# A nanobody interface on a plant lipid transfer protein-like helical domain

The site posed a problem of mixed chemistry: a binder had to cover exposed aliphatic and aromatic side chains while accommodating the charged residues and backbone groups around them. The target was a flowering-plant protein containing a bifunctional inhibitor/plant lipid transfer protein/seed storage helical domain, and the binder was a 124-residue nanobody.

Target sequence: MKMMMRGIMGWMVVMMMMMSYGVEVASAQLSNAQCHEERRIGLNACKPVLIGMPPSAACCQRVRVTHVQCVCQAITPKLAAYIDLKRAIPLIQGCGRRVPRHFKCGSITTP

Starting nanobody sequence: QVQLVESGGGMVQPGGSLRLSCAASGFIIRNFEMSWVRRAPGKGPEWVSTISALSGSTSYADSVKGRFTISRDNAKNTLYLQMNSLKPEDTALYYCTATFRLEDGDIDVEFDYWGQGTQVTVSS

Predicted structure:
Amino acid sequence: MKMMMRGIMGWMVVMMMMMSYGVEVASAQLSNAQCHEERRIGLNACKPVLIGMPPSAACCQRVRVTHVQCVCQAITPKLAAYIDLKRAIPLIQGCGRRVPRHFKCGSITTP
Amino acid sequence: QVQLVESGGGMVQPGGSLRLSCAASGFIIRNFEMSWVRRAPGKGPEWVSTISALSGSTSYADSVKGRFTISRDNAKNTLYLQMNSLKPEDTALYYCTATFRLEDGDIDVEFDYWGQGTQVTVSS
């Protein structure tokens, strides 16, 4: 009786680990077309921020859910010249998304 | 509300000086290309001067080169035009403009703002 209960518990732990592992892997892979669509949606929601307006709730939602790889691949040297990290980092963190230090994102690196 | 408000215009004798200001509200001018454009009576718009967003590079129409100086103060969110050695042909309504244009890959963003203008009259 005790041996059967150990076997069931071990199988449940393996299944829980596989379910957690699978979720993490799936979230890391987007196509170029998916990234383009994420950038389009994000830009439309956050466009007023470019002129100094505070982020809307819709903008903050995009900040929280947008895949960082999709953003970083679009940050060319030209675009990086317009990004003020002293303004951008507090804005991103105020929307509820952590910004790592010393993180390279296209042509910018966070301090 | 996005707004550009020009001030500092007025009447002045030939050879005199004026300093125009353009105060921006509802947006931050830091990333904008800022320009002065003037409209003389019965004429179309004439570009006067531009200061670039990032480099601070300045350019001037030949008719004002050496007499006018464009400058910006991003902390005060304000654009300036110092006008020296004024001539009767400088008489016009002077507009402040702010342009942001970013076209890079699939990014395509444009903002273009104009003030209502300030009158400069140069006569004896």

All structures were computed, and effects on binding were predicted from them rather than measured. Residues were numbered sequentially along each chain, not by an antibody scheme. Each trial was compared with the parent sequence, meaning the best design up to that point.

All three binding loops initially met the target. In CDR1, F27 and F32 lay against target I51, I28 made a backbone hydrogen bond with that residue, and N31 bonded to the backbone of target Y82. In CDR2, L54 covered target A81 and Y82. CDR3 spanned target L43, L50, I51, L79 and Y82, and placed acidic residues beside target H36, R39 and K78.

## The CDR3 acidic segment and its flank

In trial 1, G26→M + D106→F was predicted to make the nanobody bind worse. Binder D106 had formed a salt bridge with target R39 and a hydrogen bond with target H36, while G26 in CDR1 only grazed target I51 and M53. The variant could not be placed reliably. Phenylalanine can supply neither polar interaction, a plausible cause of the decline, although methionine may also have contributed.

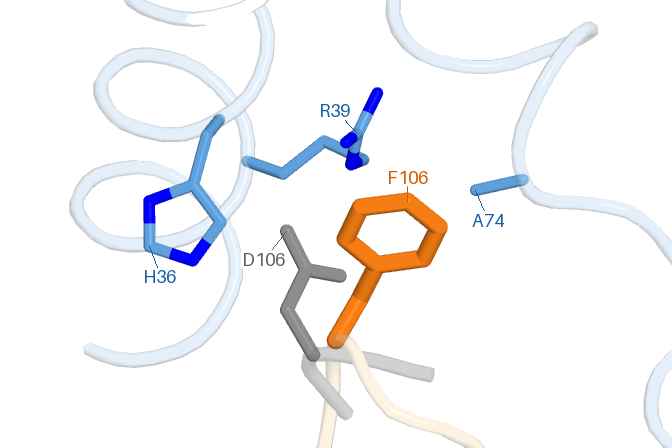
D106→F is superimposed on the parent pose near target H36, R39 and A74, with the old side chain gray, the new one orange and target residues blue. Throughout, dashed lines are the polar contacts of just the one model drawn; the text goes by what most predictions agree on, which may be fewer bonds.

With L54→I + E110→Q + F111→R introduced in trial 2, predicted affinity rose, and the variant became the parent sequence. Binder I54 still covered target A81 and Y82. In CDR3, R111 kept the contact with target I51 but lost that with K47, and position 110 had no steady partner before or after. Binder R30 and N31 gained hydrogen bonds to the backbones of target A81 and L50, respectively, and F100 reached target I51, while binder L102 and V109 lost some packing. No single mutation could be credited.

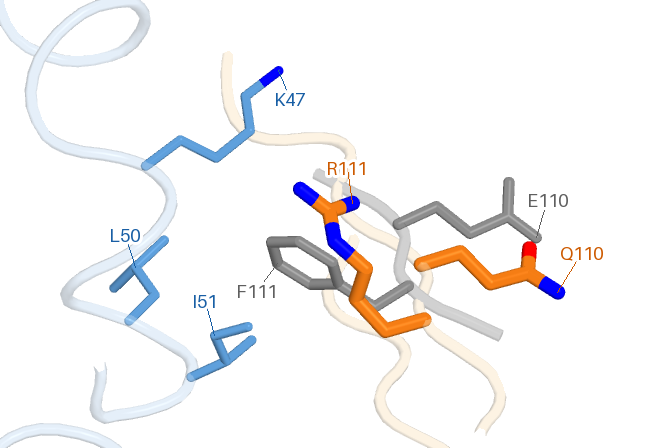
F111→R + E110→Q is shown with target K47, L50 and I51.

The I28→T + R111→Y variant of trial 3 showed reduced predicted binding. Binder I28 had rested on target G52 beside its backbone bond to I51, and R111 had lain against target I51. No dependable pose emerged to show which contact suffered.

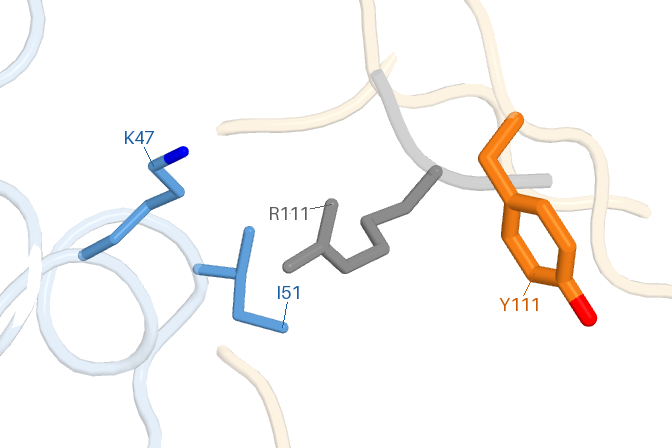
R111→Y is overlaid on the parent pose beside target K47 and I51.

Trial 4, Q110→E + R111→Y, gave a worse predicted binder, again with an uncertain pose. Binder Q110 had no steady contact to lose, whereas R111 had touched target I51. Both mutations made this CDR3 flank more negative, which may have been unfavorable.

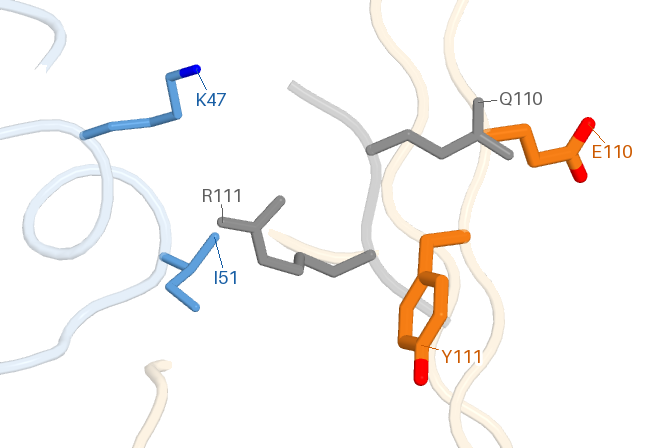
R111→Y + Q110→E is overlaid on the parent pose near target K47 and I51.

For trial 5, calculations indicated that I54→L + R111→Y + D112→K favored complex formation, and all three mutations were carried forward. Binder L54 and Y111 kept their predecessors' partners, position 112 remained without a steady contact, and binder V109 regained target L43. Tyrosine at 111 was therefore acceptable in this combination. Lysine may have compensated for the positive charge lost with arginine, but no direct charge pairing supported that inference.

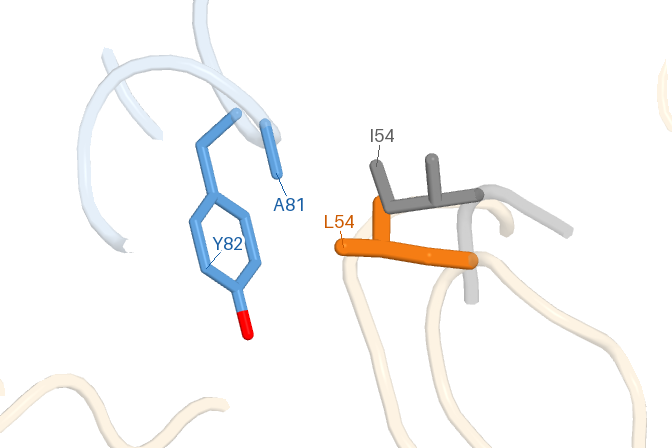
I54→L is shown against target A81 and Y82.

## CDR1 and CDR2 beside target I51 and Y82

In trial 6, I28→T + L54→H was built from the parent sequence and replaced it as the stronger predicted binder. Binder T28 preserved the backbone bond to target I51, which needs no particular side chain, but lacked the packing that isoleucine had by then made on target G52 and R87. Binder H54 touched target Y82 but no longer A81. Binder N31 also lost its bond to target L50, and L102 its contact with target K78. These losses did not explain the improvement.

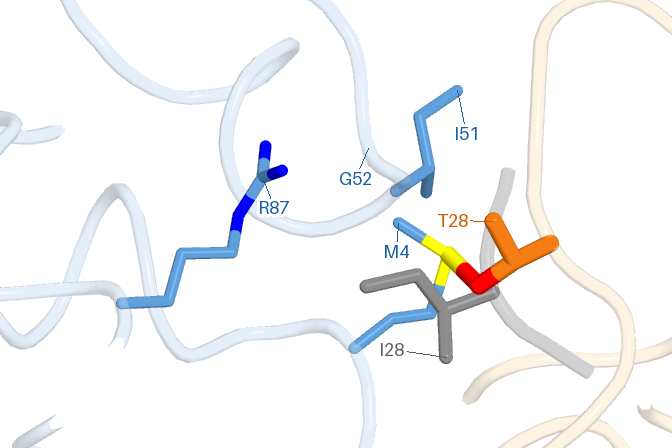
I28→T is shown among target M4, I51, G52 and R87.

In trial 7, N31→Y + H54→L + T99→L was predicted to weaken binding. Binder N31 had only brushed target M5 in this parent, whereas Y31 settled against target Y82. Leucine at 54 also touched that ring, as histidine had, and CDR3 position 99 had no steady partner in either form. The added aromatic contact apparently did not offset the cost of the combination.

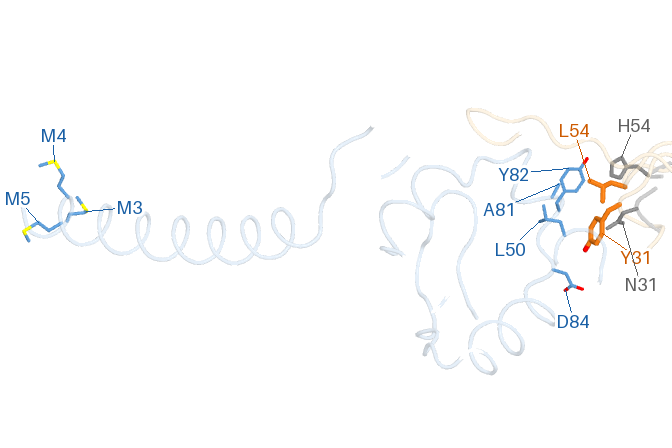
N31→Y + H54→L is shown with target residues including M5, L50, A81 and Y82.

With N31→R + H54→L introduced in trial 8, computed affinity held roughly steady, and the parent sequence was retained. Binder R31 reached target Y82 and hydrogen-bonded to the backbone of A81, while L54 kept only a glancing contact with target Y82. A gain at one position may have balanced a loss at the other.

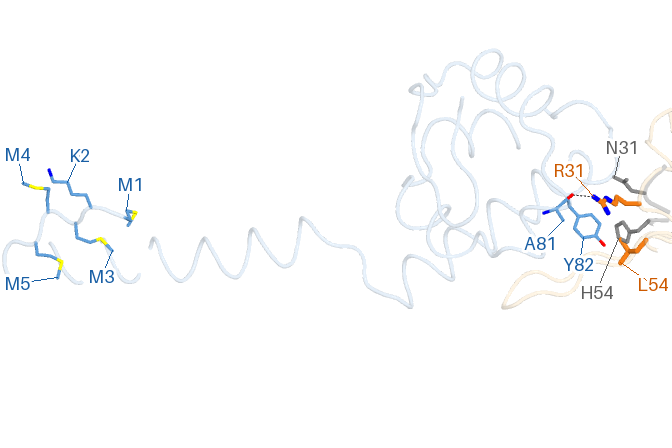
N31→R + H54→L is shown near target M1 through M5, A81 and Y82.

## The hydrophobic patch and its polar rim

The F32→V + D106→E + V109→L variant of trial 9 showed greatly reduced predicted binding. Binder F32 had covered target I51, D106 had engaged target H36 and R39, and V109 had fitted against target L43, K47 and L50. The variant had no reliable pose. Because charge and hydrophobic character were conserved, side-chain size or shape probably mattered at one or more of these positions.

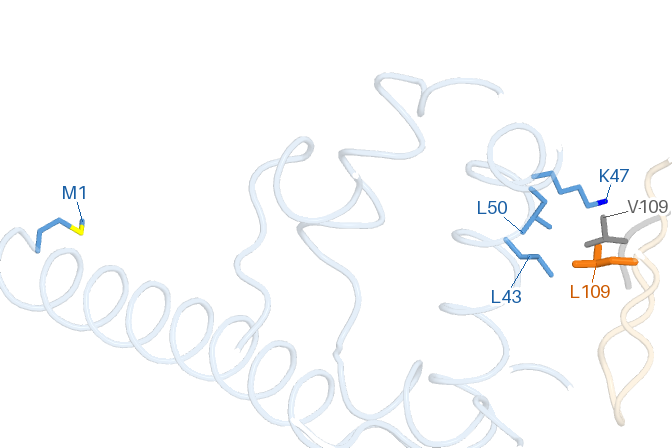
V109→L is shown with target M1, L43, K47 and L50.

Trial 10, N31→L + H54→Y, yielded a far worse predicted binder. Binder L31 leaned on target M5 and I8, and Y54 added target K2 to the existing Y82 contact, while binder I107 lost target L79. The new contacts lay near the target's amino terminus and may have been poor substitutes for packing on the helices. Leucine also removed the side-chain hydrogen-bonding capacity of position 31.

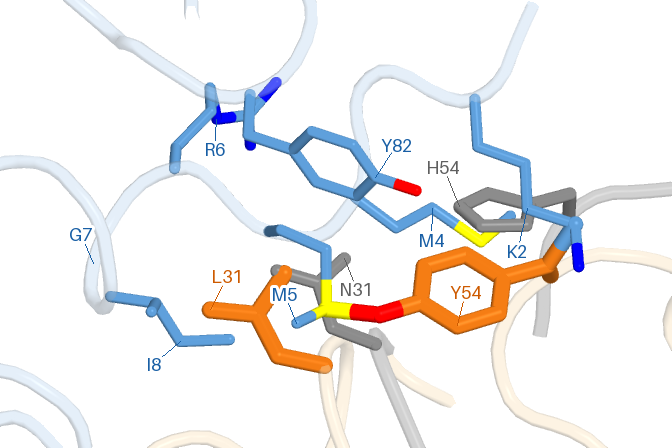
N31→L + H54→Y is shown with target residues including K2, M5, I8 and Y82.

Calculations for trial 11 indicated that N31→Y + H54→L + Q110→E disfavored complex formation. Binder Y31 again exchanged a marginal contact with target M5 for packing on Y82, which binder L54 also touched. Position 110 stayed without a steady partner. The resemblance to trial 7 implicated the two shared mutations without separating them.

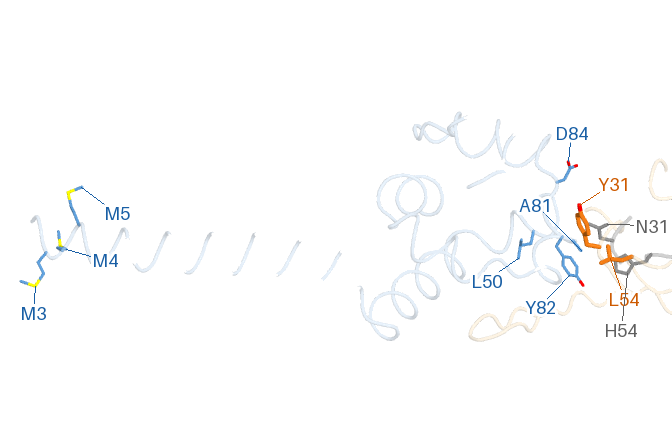
N31→Y + H54→L is drawn with target residues including L50, A81, Y82 and D84.

The F100→M variant of trial 12 was predicted to be the stronger binder and became the parent sequence. In CDR3, F100 had by this stage only skimmed target L50, whereas methionine lay against both L50 and Y82. Binder R30 gained contact with target D84 and a bond to the A81 backbone, and binder N31 recovered its bond to the backbone of target L50. The gain belonged to this one mutation. Its flexible, unbranched side chain probably fitted the space better than a rigid ring, allowing CDR1 to settle alongside.

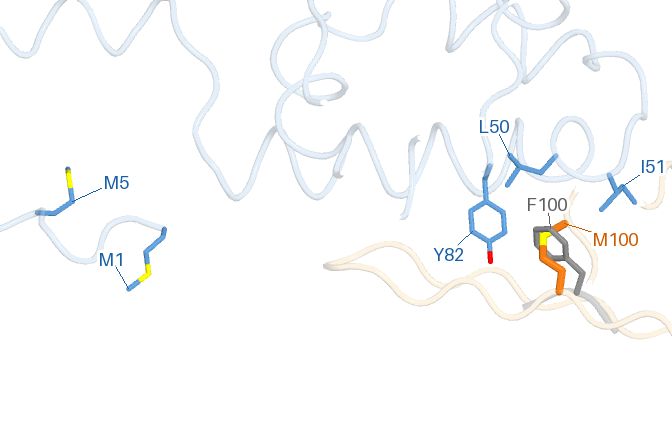
F100→M is shown with target M1, M5, L50, I51 and Y82.

In trial 13, H54→F + M100→S + D106→H was predicted to make binding far worse, and the variant's placement was uncertain. Binder H54 had, in the new parent, touched target A81 and Y82 and bonded to the A81 backbone, a bond unavailable to a phenylalanine side chain. Serine was probably too small and polar to bridge target L50 and Y82, and histidine lacked the negative charge that paired with target R39. Any of these changes could have contributed.

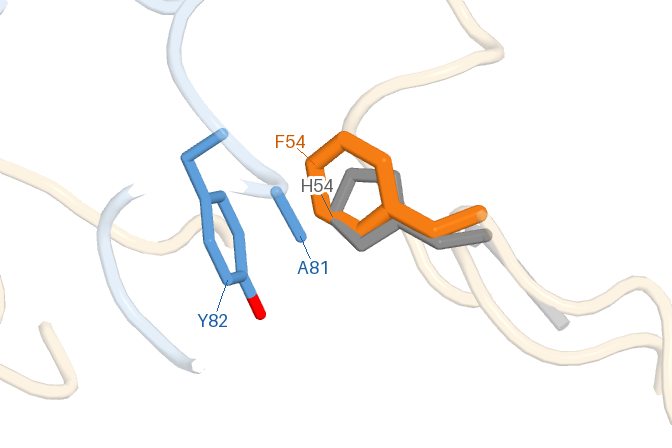
H54→F is superimposed on the parent pose beside target A81 and Y82.

With R30→K + E103→Q + I107→M introduced in trial 14, predicted affinity fell sharply. Binder K30 formed a salt bridge with target D84 but lacked arginine's bond to the A81 backbone. In CDR3, Q103 kept its main-chain bond to target K78, and M107 still touched target L43 and L79. Binder T28 and L102 even gained contacts, so the contacts accounted poorly for so large a decline. The lost arginine bond and the removal of a negative charge near target K78 were possible causes.

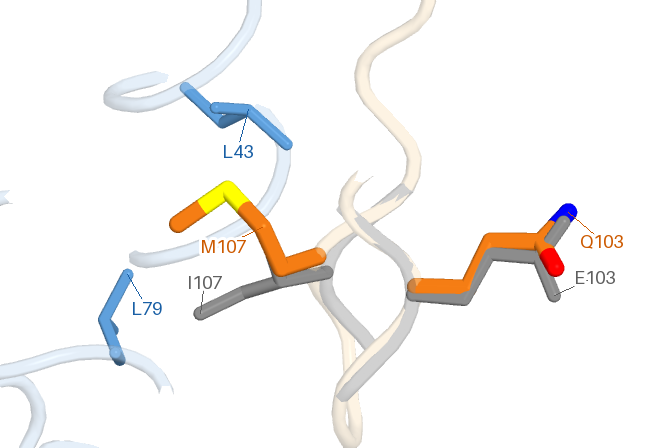
I107→M + E103→Q is shown with target L43 and L79.

## The loops around target L50, I51 and Y82

The T28→R + N31→F + L102→I variant of trial 15 showed much poorer predicted binding. Binder T28 had sat against target I51 and G52, N31 had bonded to the backbones of target L50 and Y82, and L102 had covered target L79 and Y82. No trustworthy pose was obtained. Phenylalanine could not reproduce the amide's bonds, although added bulk at 28 or altered branching at 102 may also have interfered.

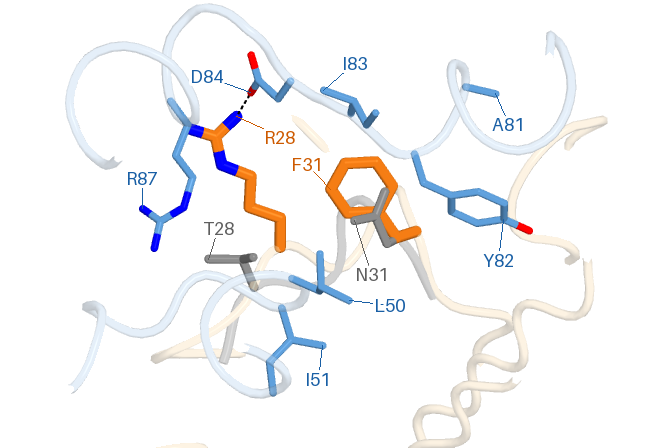
N31→F + T28→R is shown with target residues including L50, I51, Y82 and R87.

Trial 16, F27→Y + Y111→N + Y113→A, produced a far worse predicted binder whose pose was unresolved. Binder F27 and Y111 had both pressed against target I51, which binder Y113 touched lightly. Removing two rings and making another more polar may have weakened the nonpolar cover over that isoleucine.

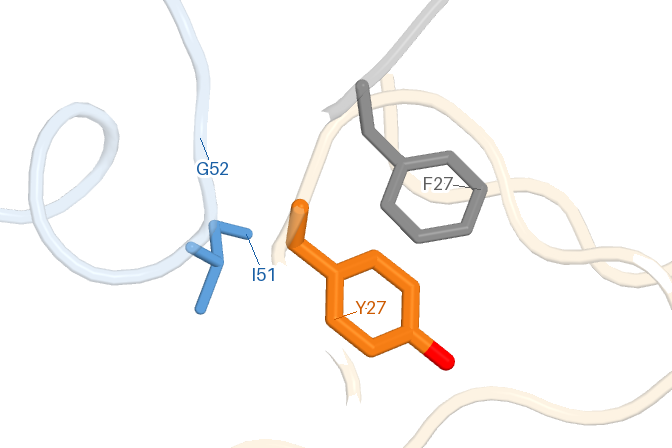
F27→Y is shown beside target I51 and G52.

For trial 17, calculations indicated that M100→V strongly disfavored complex formation. Valine kept contact with target L50 but not Y82, and the pose shifted. Binder T28 lost its backbone bond to target I51, and R30 lost its hold on target A81 and D84. Hydrophobicity alone thus seemed insufficient at 100, where the short, branched side chain probably lacked the necessary reach.

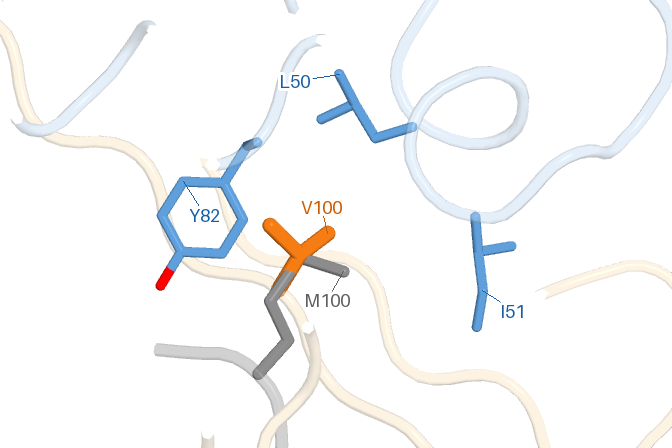
M100→V is shown with target L50, I51 and Y82.

Built from the same parent sequence, the R30→S + F32→L + Y111→W variant of trial 18 was by far the weaker predicted binder. Binder W111 remained on target I51, but the smaller S30 and L32 made no steady contacts, giving up target A81 and D84, and I51, respectively. The nanobody moved, and its N31 lost the bond to target L50. This suggested a loss of CDR1 support, though the larger tryptophan could also have displaced the binder.

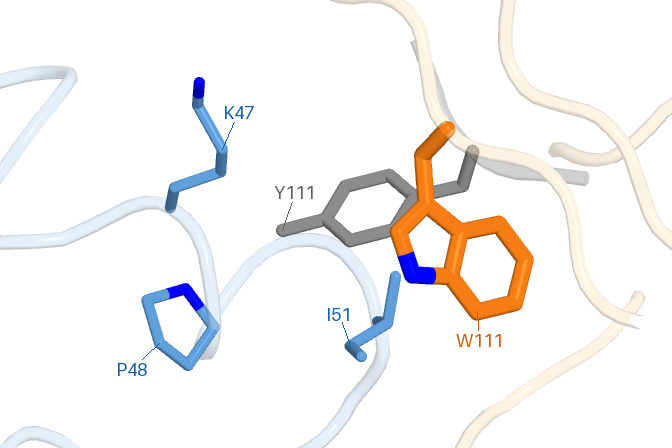
Y111→W is shown near target K47, P48 and I51.

In trial 19, H54→L was predicted to make the nanobody bind worse. Leucine preserved packing on target A81 and Y82 but lost histidine's hydrogen bond to the A81 backbone. A new bond from binder R30 to the backbone of target Y82 did not make up the difference. This isolated comparison suggested that histidine's polar ring offered more than packing in this parent.

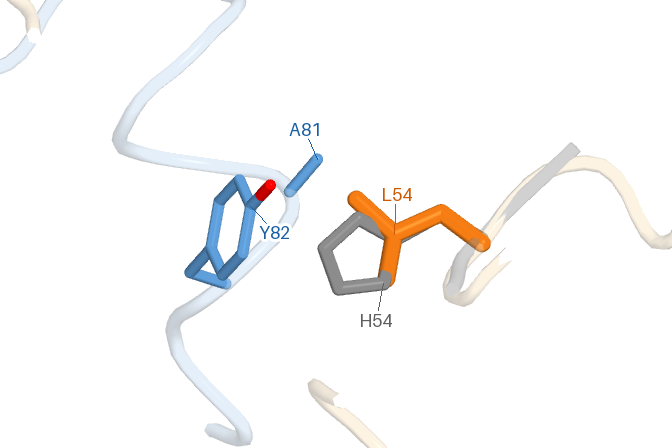
H54→L is shown against target A81 and Y82.

## The assembled interface

The best design was the parent sequence established in trial 12, which carried I28→T + L54→H + F100→M + E110→Q + F111→Y + D112→K relative to the start. It was predicted to bind far better than the starting nanobody, and its interface was modelled with moderate confidence.

Final nanobody sequence: QVQLVESGGGMVQPGGSLRLSCAASGFTIRNFEMSWVRRAPGKGPEWVSTISAHSGSTSYADSVKGRFTISRDNAKNTLYLQMNSLKPEDTALYYCTATMRLEDGDIDVQYKYWGQGTQVTVSS

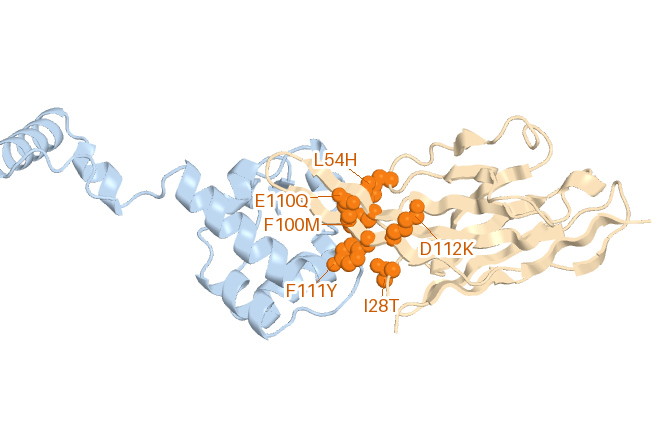
The whole final complex is shown with the target pale blue, the binder pale orange and the side chains that differ from the start as orange spheres.

The predictions favored a binder that covered target L50, I51 and Y82 while hydrogen-bonding to the neighboring backbone. Single mutations gave the clearest preferences: a long, flexible methionine over phenylalanine or valine at binder position 100, and a hydrogen-bonding histidine over leucine at 54.

Combined mutations less directly supported keeping binder R30 and N31 as donors to the target backbone, aromatic residues at 27, 32 and 111 around target I51, and aspartate at 106 facing target H36 and R39. Binder L102, I107 and V109 supplied aliphatic packing on the helices, and position 28 bonded through its backbone with either isoleucine or threonine. A less acidic binder segment from 110 to 112 accompanied gains that its own contacts did not explain. The predictions generally disfavored shortening the central packing side chains or replacing the polar anchors with hydrophobic residues, even when the replacements made new contacts.